A protein surface rich in glutamate, lysine and arginine poses an awkward chemical problem: its flexible, charged side chains are well solvated, and a binder must compensate for the water it displaces. The site considered here, on a DUF2703 domain-containing protein, is such a surface, formed by two helices and their adjoining loops. The binder is a nanobody, and both chains are numbered sequentially. Every structure, and every gain or loss in binding, is a computational estimate rather than a measurement.

Target: MKVRFFYSEDCPSHDEALERLRKVMGEEGIRDEIEVVRVDSSEDAEKLKFIGSPTLLINGRDIDPPTNPYYALTCRAYRLEDGRISPLPSETMIRKAIRKAAAEGS

Starting nanobody: QVQLVESGGGLVQAGGSLRLSCAASGITSSKFGAAWYRQDPGKQRALVARIFSDGSTYYDDSVKGRFTISRDNAKNTVHLQMNSLKPEDTAVYYCNAAFSGDDDYYWGQGTQVTVSS

Computed backbone of the complex, before any changes:
């Protein structure tokens, strides 16, 4: 399973998001390494198709895919399963994406 | 609608064996990943073993060498062979599966495994 984590230094939640990703990966039996990528400029955001910090890709798929992606050096807001808005994806969002990826390949 | 039905649980003496089965129905794809979880009273379900759609597997360290997960794609079934059972293996075991092209994942009803000393 290929796991990539993109972040911007300007967005304060990325450390907690990364730790949450590591925790859920361990709970779901995923021992693959996380490729952590810092996005430093708007030019890099365009090249990497970065839609905001943090971004989590599992096998190339965003855990919360955008309908109309806009590539920019910006901070993301996640709509959680209970309707709250968070700068972090929930454990439930991460776990659902991991389980879906397990159905489609390792 | 997708349904998972577990079977094969029961009471067994320590050192014995059980084979759990999970049969899927109502599916549109035979490409799937599956897992067995256990649940202890008052706790969240914990992963025991996983089989990915490509056939690769994962085992919790507490069951390595004793449990084997396997899959029959033609019958859309998943099995957990549980050997050298210990009293600490006593729990409700749940099958979990996700199917290619389906955005959801599914749980079975659970099956009780009880290992007596």
């Amino acid at each position: 399973m290929k796991v990539r984590f993109f972040y911007s230094e300007d967005c304060p939640s990325h450390d907690e998001a990364l730790e949450r990703l590591r925790k859920v990966m361990g709970e779901e039996g995923i021992r693959d390494e996380i490729e952590v990528v810092r996005v430093d400029s708007s030019e890099d955001a365009e090249k990497l198709k970065f839609i905001g910090s943090p971004t989590l890709l599992i096998n190339g798929r965003d855990i919360d895919p955008p309908t109309n992606p806009y590539y920019a050096l910006t901070c993301r807001a996640y709509r959680l399963e209970d309707g709250r808005i968070s700068p972090l994806p929930s454990e439930t969002m991460i776990r659902k994406a991991i389980r879906k990826a397990a159905a489609e390949g390792s | 609608q997708v349904q998972l039905v577990e079977s094969g649980g029961g009471l067994v003496q320590a050192g014995g064996s059980l084979r759990l089965s999970c049969a899927a129905s109502g599916i549109t794809s035979s490409k799937f990943g599956a897992a067995w979880y256990r649940q202890d009273p008052g706790k969240q379900r914990a992963l025991v073993a996983r089989i990915f759609s490509d056939g690769s597997t994962y085992y919790d360290d507490s069951v390595k060498g004793r449990f084997t997960i396997s899959r029959d794609n033609a019958k859309n079934t998943v099995h957990l062979q549980m050997n050298s059972l210990k009293p600490e293996d006593t729990a409700v075991y749940y099958c979990n599966a996700a199917f290619s092209g389906d955005d959801d994942y599914y749980w079975g009803q659970g099956t009780q495994v009880t290992v007596s000393s």

Each step mutates the parent sequence, the best design so far, and only improvements are carried forward.

When it comes to Lys31Tyr with Ala98Val, predicted binding gets much worse. In the parent, Lys31 of CDR1 hydrogen-bonds to the backbone of target Glu104, while Ala98 of CDR3 grazes target Arg99 and Ala103. The variant cannot be placed reliably, and either mutation could be responsible.

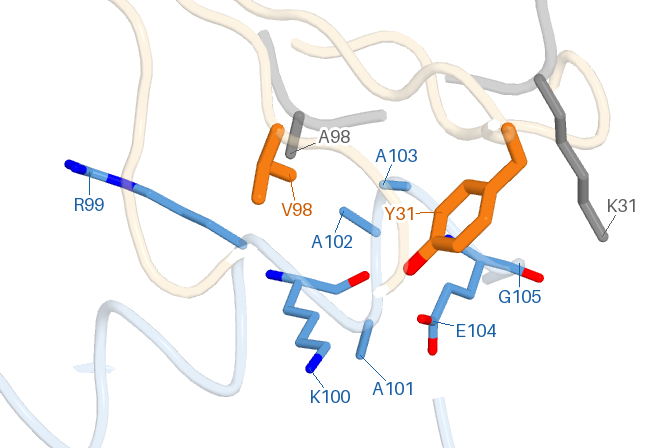
Lys31Tyr and Ala98Val on the parent's pose near target Arg99, Ala103 and Glu104, with old side chains gray, new ones orange and target residues blue. Each close-up shows one of several predicted models, with close polar atoms joined by dashes; the text counts only contacts that most of the models share.

Modeling suggests that, upon Ser53Lys, the binder loses much of its affinity. Ser53 in CDR2 rests against target Ala103 and hydrogen-bonds to the backbone of Ala102, Ala103 and Gly105. Lysine is probably too long for this close approach to the helix end.

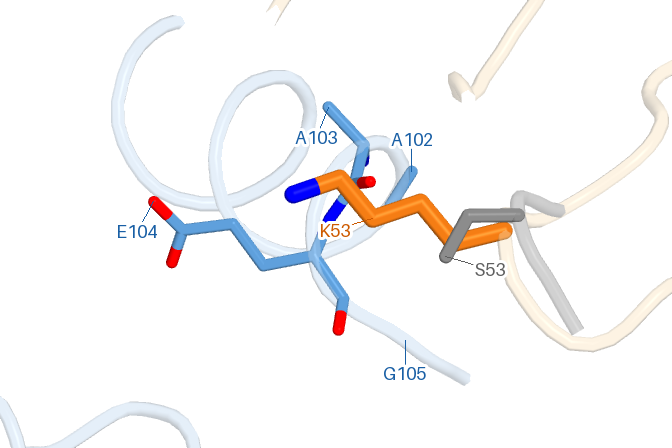
Ser53Lys on the parent's pose, beside target Ala102 to Gly105.

Upon Lys31Phe with Tyr58Phe, the complex is predicted to form less readily. The binder gives up a positive charge near target Glu104 and the hydroxyl of a ring lying against target Gly29 and Arg31. The costs of the two changes cannot be separated.

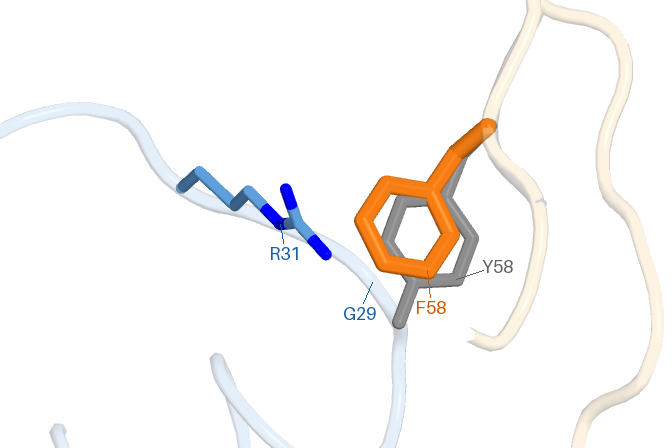
Tyr58Phe on the parent's pose, beside target Gly29 and Arg31.

The Tyr58Gly variant is expected to bind far less strongly. Glycine removes the ring that covers target Gly29 and Arg31 and may also loosen the binder's backbone, either of which could explain why no dependable complex emerges.

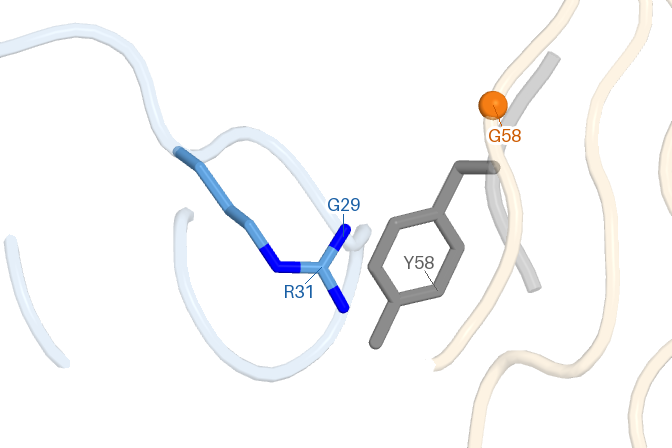
Tyr58Gly beside target Gly29 and Arg31.

Now, when it comes to Arg50Met with Ser100Asp, computed binding gets much worse. Binder Arg50 forms a salt bridge with target Glu28 and hydrogen-bonds to its backbone. Methionine can do neither, although it removes a like charge near target Arg99. Aspartate at binder position 100 may meanwhile be repelled by target Glu104.

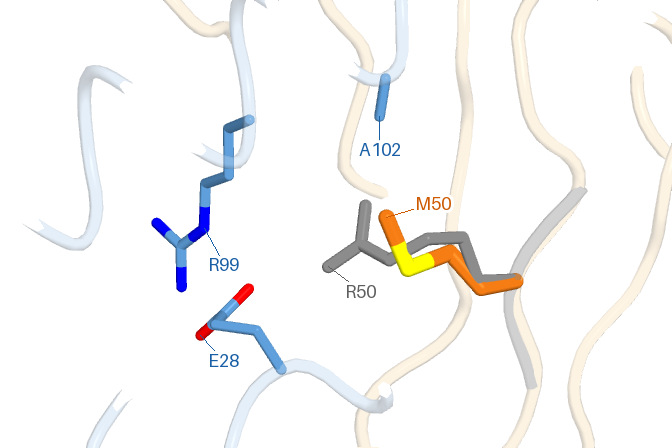
Arg50Met on the parent's pose, near target Glu28, Arg99 and Ala102.

Modeling suggests that, upon Gly101Val, the binder loses affinity. Gly101 has no persistent contact with the target, so contacts do not explain the loss. CDR3 may need a backbone conformation that glycine adopts easily.

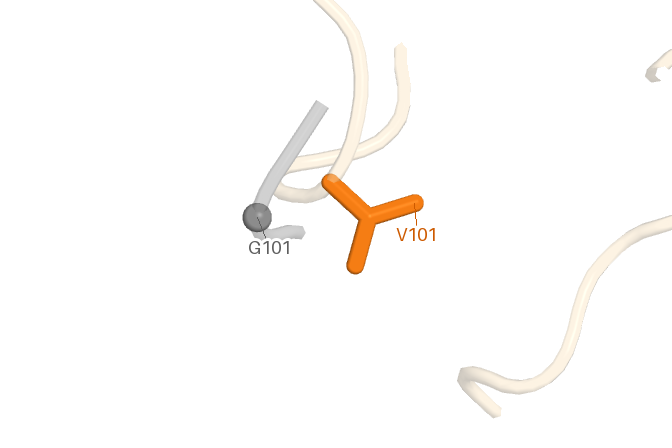
Gly101Val on the parent's pose, with no target residue close enough to draw.

Upon Asp54Ser, the complex is predicted to form more readily. Asp54 hydrogen-bonds to target Ser106, whereas the new serine lies against target Gly105 and bonds to its backbone. Elsewhere, binder Ser53 gains a hydrogen bond to the backbone of target Ala102, and binder Ser100 and Gly101 gain bonds to target Glu104. A smaller, neutral side chain may let CDR2 settle around the helix end. This variant becomes the parent sequence.

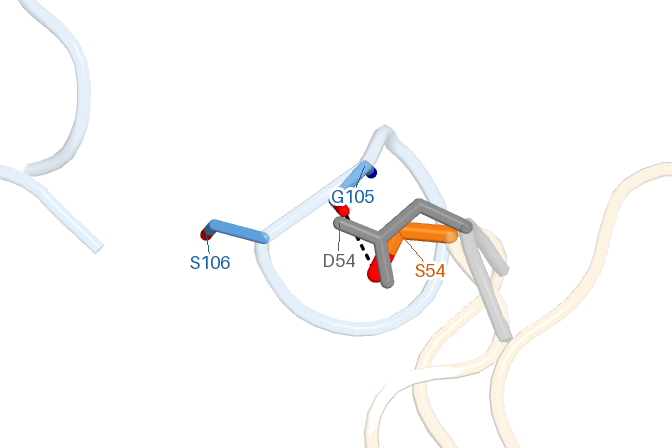
Asp54Ser beside target Gly105 and Ser106.

The variant carrying Asp102Ser and Tyr105Phe is expected to bind far less strongly. The backbone of binder Asp102 hydrogen-bonds to target Lys100, which the serine only brushes. Phenylalanine still lies against target Lys96 and Arg99 but lacks tyrosine's hydrogen bond to Arg99. Binder Lys31 and Phe52 also lose contact with target Glu104 and Ser106, respectively, suggesting a disturbance that spreads beyond CDR3.

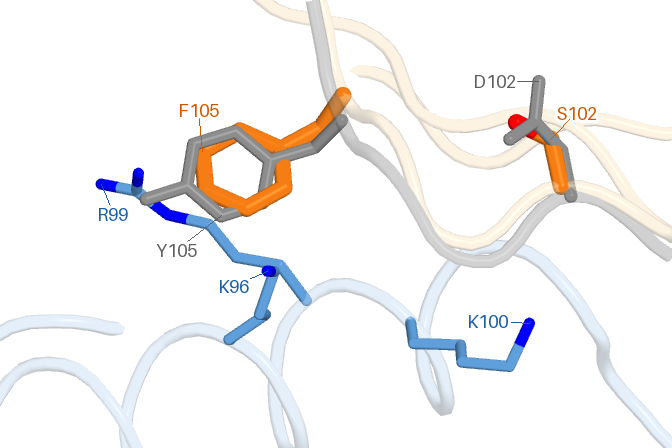
Asp102Ser and Tyr105Phe beside target Lys96, Arg99 and Lys100.

When it comes to Phe52Ser with Tyr59Phe, predicted binding gets better. Phe52 touches target Ile30, Ala102 and Ser106, of which serine keeps only Ala102, and binder position 59 loses a marginal contact with target Arg31. The backbones of binder Gly33 and Ala34 now hydrogen-bond to target Arg99, and binder Lys31 trades its bond to the backbone of target Glu104 for a salt bridge. These gains appear to outweigh the loss of binder Tyr37's bond to Arg99 and binder Arg50's salt bridge to target Glu28. Removing the bulky ring may let CDR1 approach more closely, although neither mutation is tested alone. Both join Asp54Ser in the parent sequence.

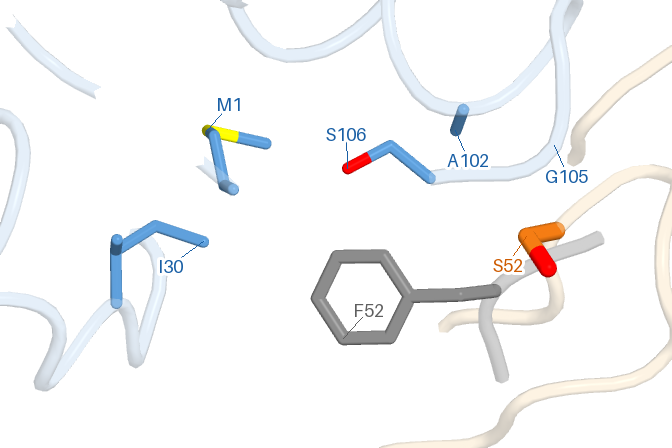
Phe52Ser near target Ile30, Ala102 and Ser106.

Modeling suggests that, upon Gly33Tyr with Ser53Gly, the binder loses much of its affinity. Tyrosine may obstruct the approach of the CDR1 backbone to target Arg99, while glycine removes the hydroxyl that serine offers to the helix end.

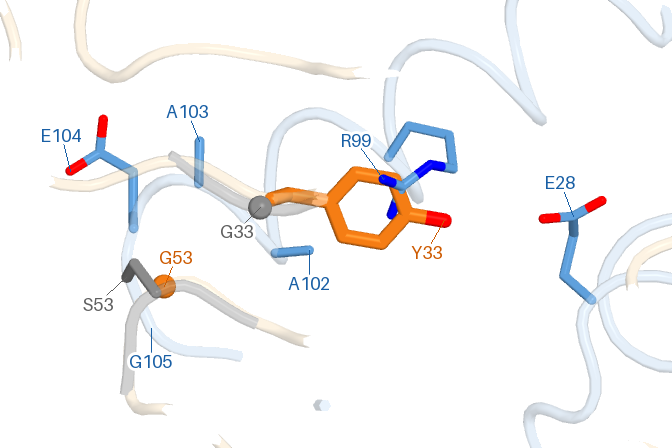
Gly33Tyr and Ser53Gly on the parent's pose, near target Arg99 and Ala102 to Gly105.

Upon Gly33Glu with Asp104Glu, the complex is predicted to form far less readily. Glutamate might seem a good partner for target Arg99, but Gly33 engages that residue through its backbone, and there may be no room for a side chain. Lengthening binder Asp104 could also disturb its salt bridge with target Lys96.

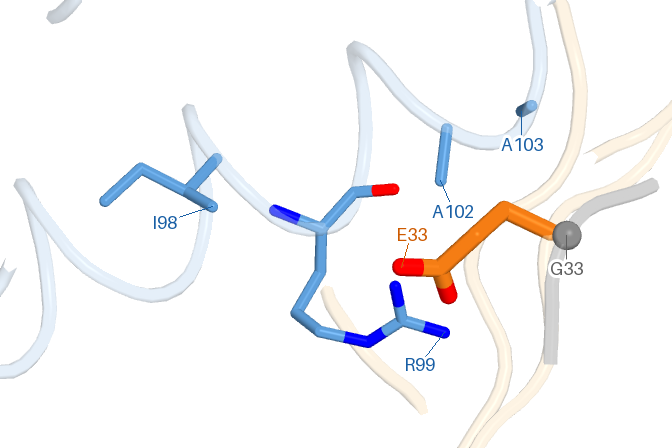
Gly33Glu on the parent's pose, near target Ile98, Arg99, Ala102 and Ala103.

The Ser53Ile variant is expected to bind far less strongly. Isoleucine puts a branched hydrocarbon where serine hydrogen-bonds to the target backbone, probably crowding the helix end and leaving its polar groups unsatisfied.

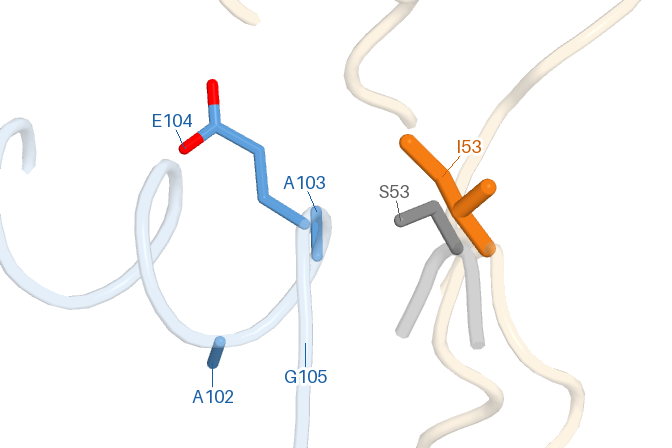
Ser53Ile beside target Ala102 to Gly105.

Now, when it comes to Gly33Asp with Ser100Tyr, computed binding gets much worse. Even the shorter acid may crowd the backbone contact with target Arg99, and tyrosine is unlikely to reproduce the hydrogen bond from binder Ser100 to target Glu104. Their separate effects remain unknown.

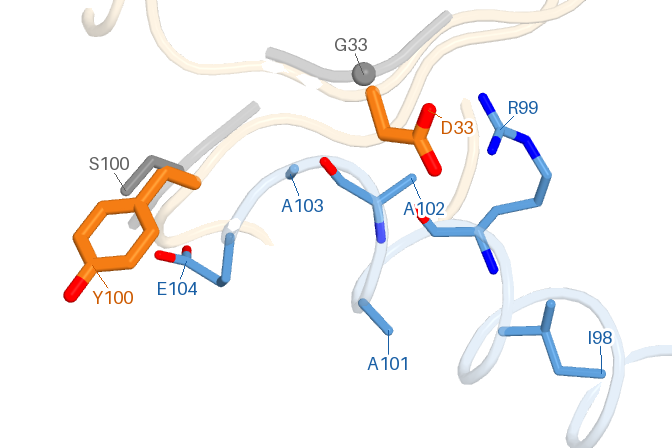
Gly33Asp and Ser100Tyr on the parent's pose, near target Arg99, Ala103 and Glu104.

Modeling suggests that, upon Ala35Glu, affinity falls sharply. Binder Ala35 only grazes target Arg99, and offering an opposite charge yields no credible complex. The cost of fitting and desolvating a carboxylate here presumably exceeds any attraction.

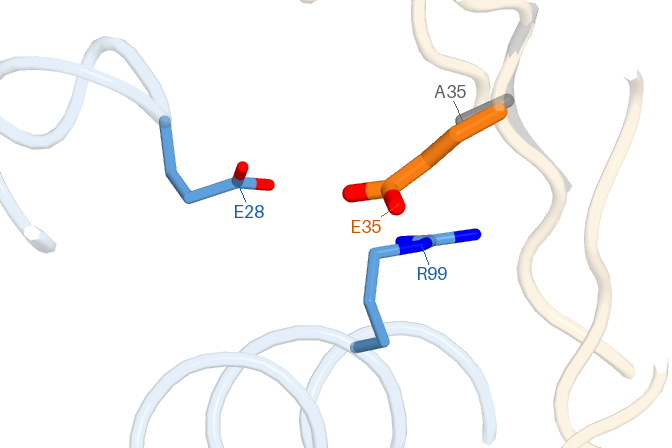
Ala35Glu on the parent's pose, near target Glu28 and Arg99.

Upon Ser53Leu, the complex is predicted to form far less readily. Leucine branches farther from the backbone than isoleucine, so the shared difficulty is probably bulk and the missing hydroxyl beside target Ala102 and Ala103.

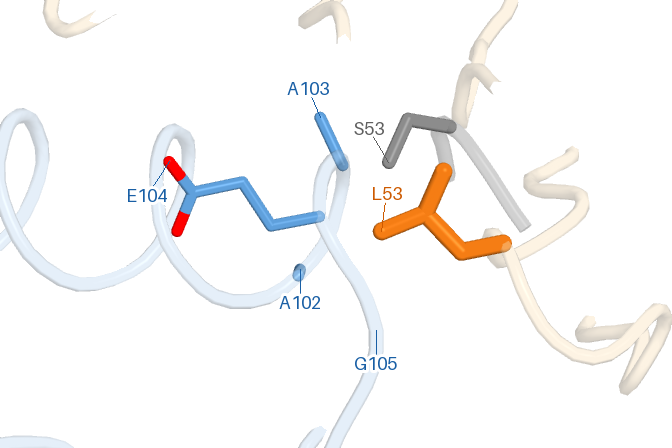
Ser53Leu beside target Ala102 to Gly105.

The variant carrying Ser52Leu and Ser53Ile is expected to bind far less strongly. Both serines lie against the helix end, at target Ala102 and Ala103. Because Ser53Ile is very damaging alone, little can be inferred about leucine at position 52.

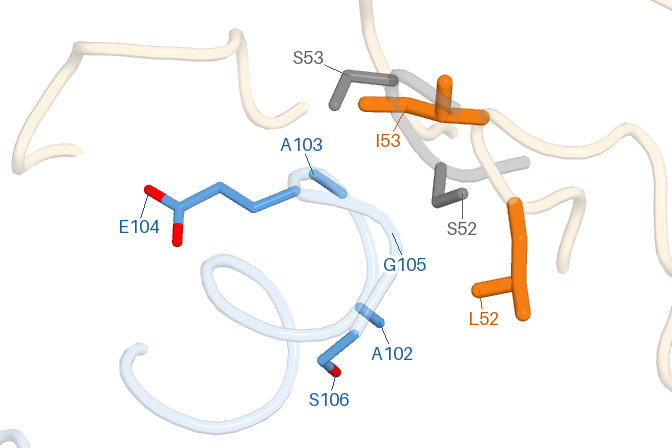
Ser52Leu and Ser53Ile beside target Ala102 to Ser106.

When it comes to Gly101Tyr, predicted binding gets much worse. Binder Gly101 now makes only glancing contact with target Glu104, too little to explain the loss. As with valine, an effect on loop conformation is plausible.

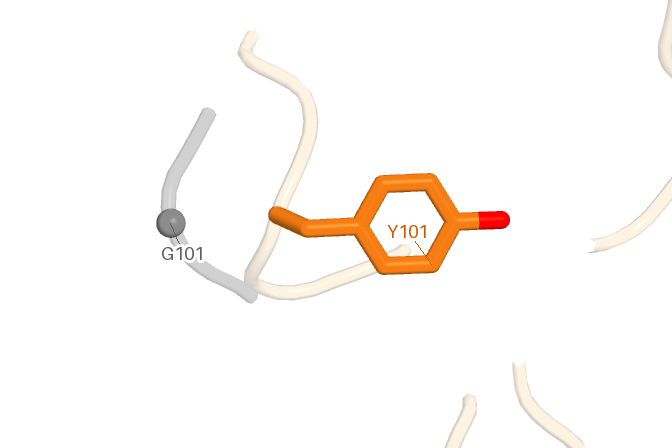
Gly101Tyr, with no target residue close enough to draw.

Modeling suggests that, upon Ser52Gly with Asp102Tyr, the binder loses much of its affinity. It also docks differently: position 52 leaves target Ala102 for a faint contact with Asp10, and position 102 leaves target Lys100 to skim Pro87 and Leu88. Either mutation might destabilize the original arrangement.

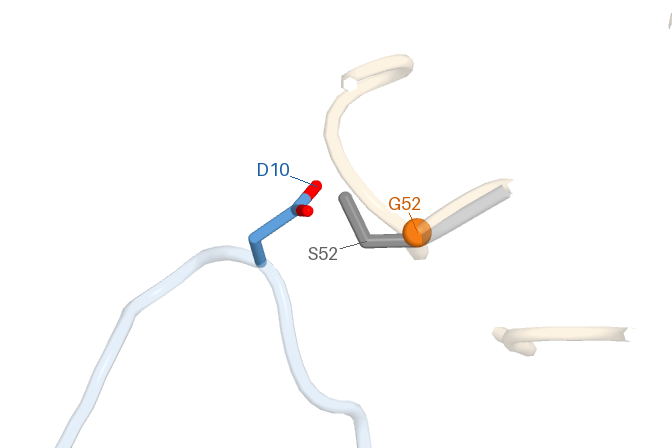
Ser52Gly near target Asp10, with the parent laid onto the variant's pose.

The best design overall carries Phe52Ser, Asp54Ser and Tyr59Phe. It is predicted to bind far better than the starting nanobody, although its interface is modeled with only moderate confidence.

Final nanobody: QVQLVESGGGLVQAGGSLRLSCAASGITSSKFGAAWYRQDPGKQRALVARISSSGSTYFDDSVKGRFTISRDNAKNTVHLQMNSLKPEDTAVYYCNAAFSGDDDYYWGQGTQVTVSS

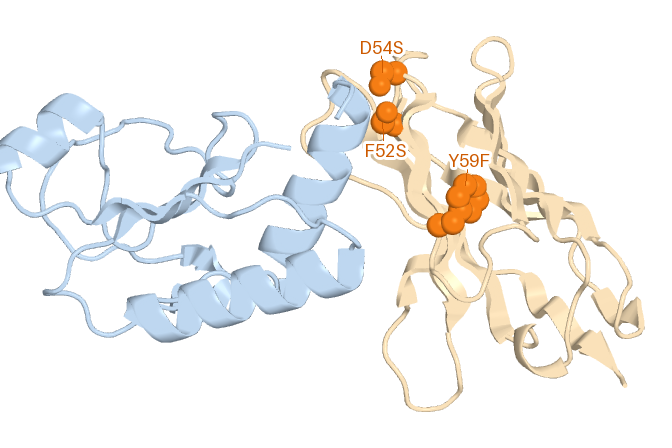
The final complex, with the target pale blue, the binder pale orange and the side chains changed by Phe52Ser, Asp54Ser and Tyr59Phe as orange spheres.

Taken together, the predictions favor small, polar side chains where CDR2 meets the end of the target helix. Serines at binder positions 52 to 54 fit against target Ala102, Ala103 and Gly105, with the clearest evidence for Ser53 and Ser54. Along that helix, binder Lys31 and Asp104 pair with target Glu104 and Lys96, binder Ser100 and the Asp102 backbone add hydrogen bonds, and binder Tyr105 lies across target Lys96 and Arg99. Arg99 is also held by binder Asn96 and the CDR1 backbone. On the neighboring segment, binder Tyr37, Leu47, Arg50 and Tyr58 cover target Glu28 and Gly29, and the ring at position 58 appears worth keeping.

The predictions disfavor large side chains at binder position 53, bulky replacements for Gly101 and glutamate at position 35. Gly33 also seems best retained, although it is only ever changed alongside another residue. Despite its charged surface, this target appears to reward a close fit and hydrogen bonds to backbone more than added bulk or charge.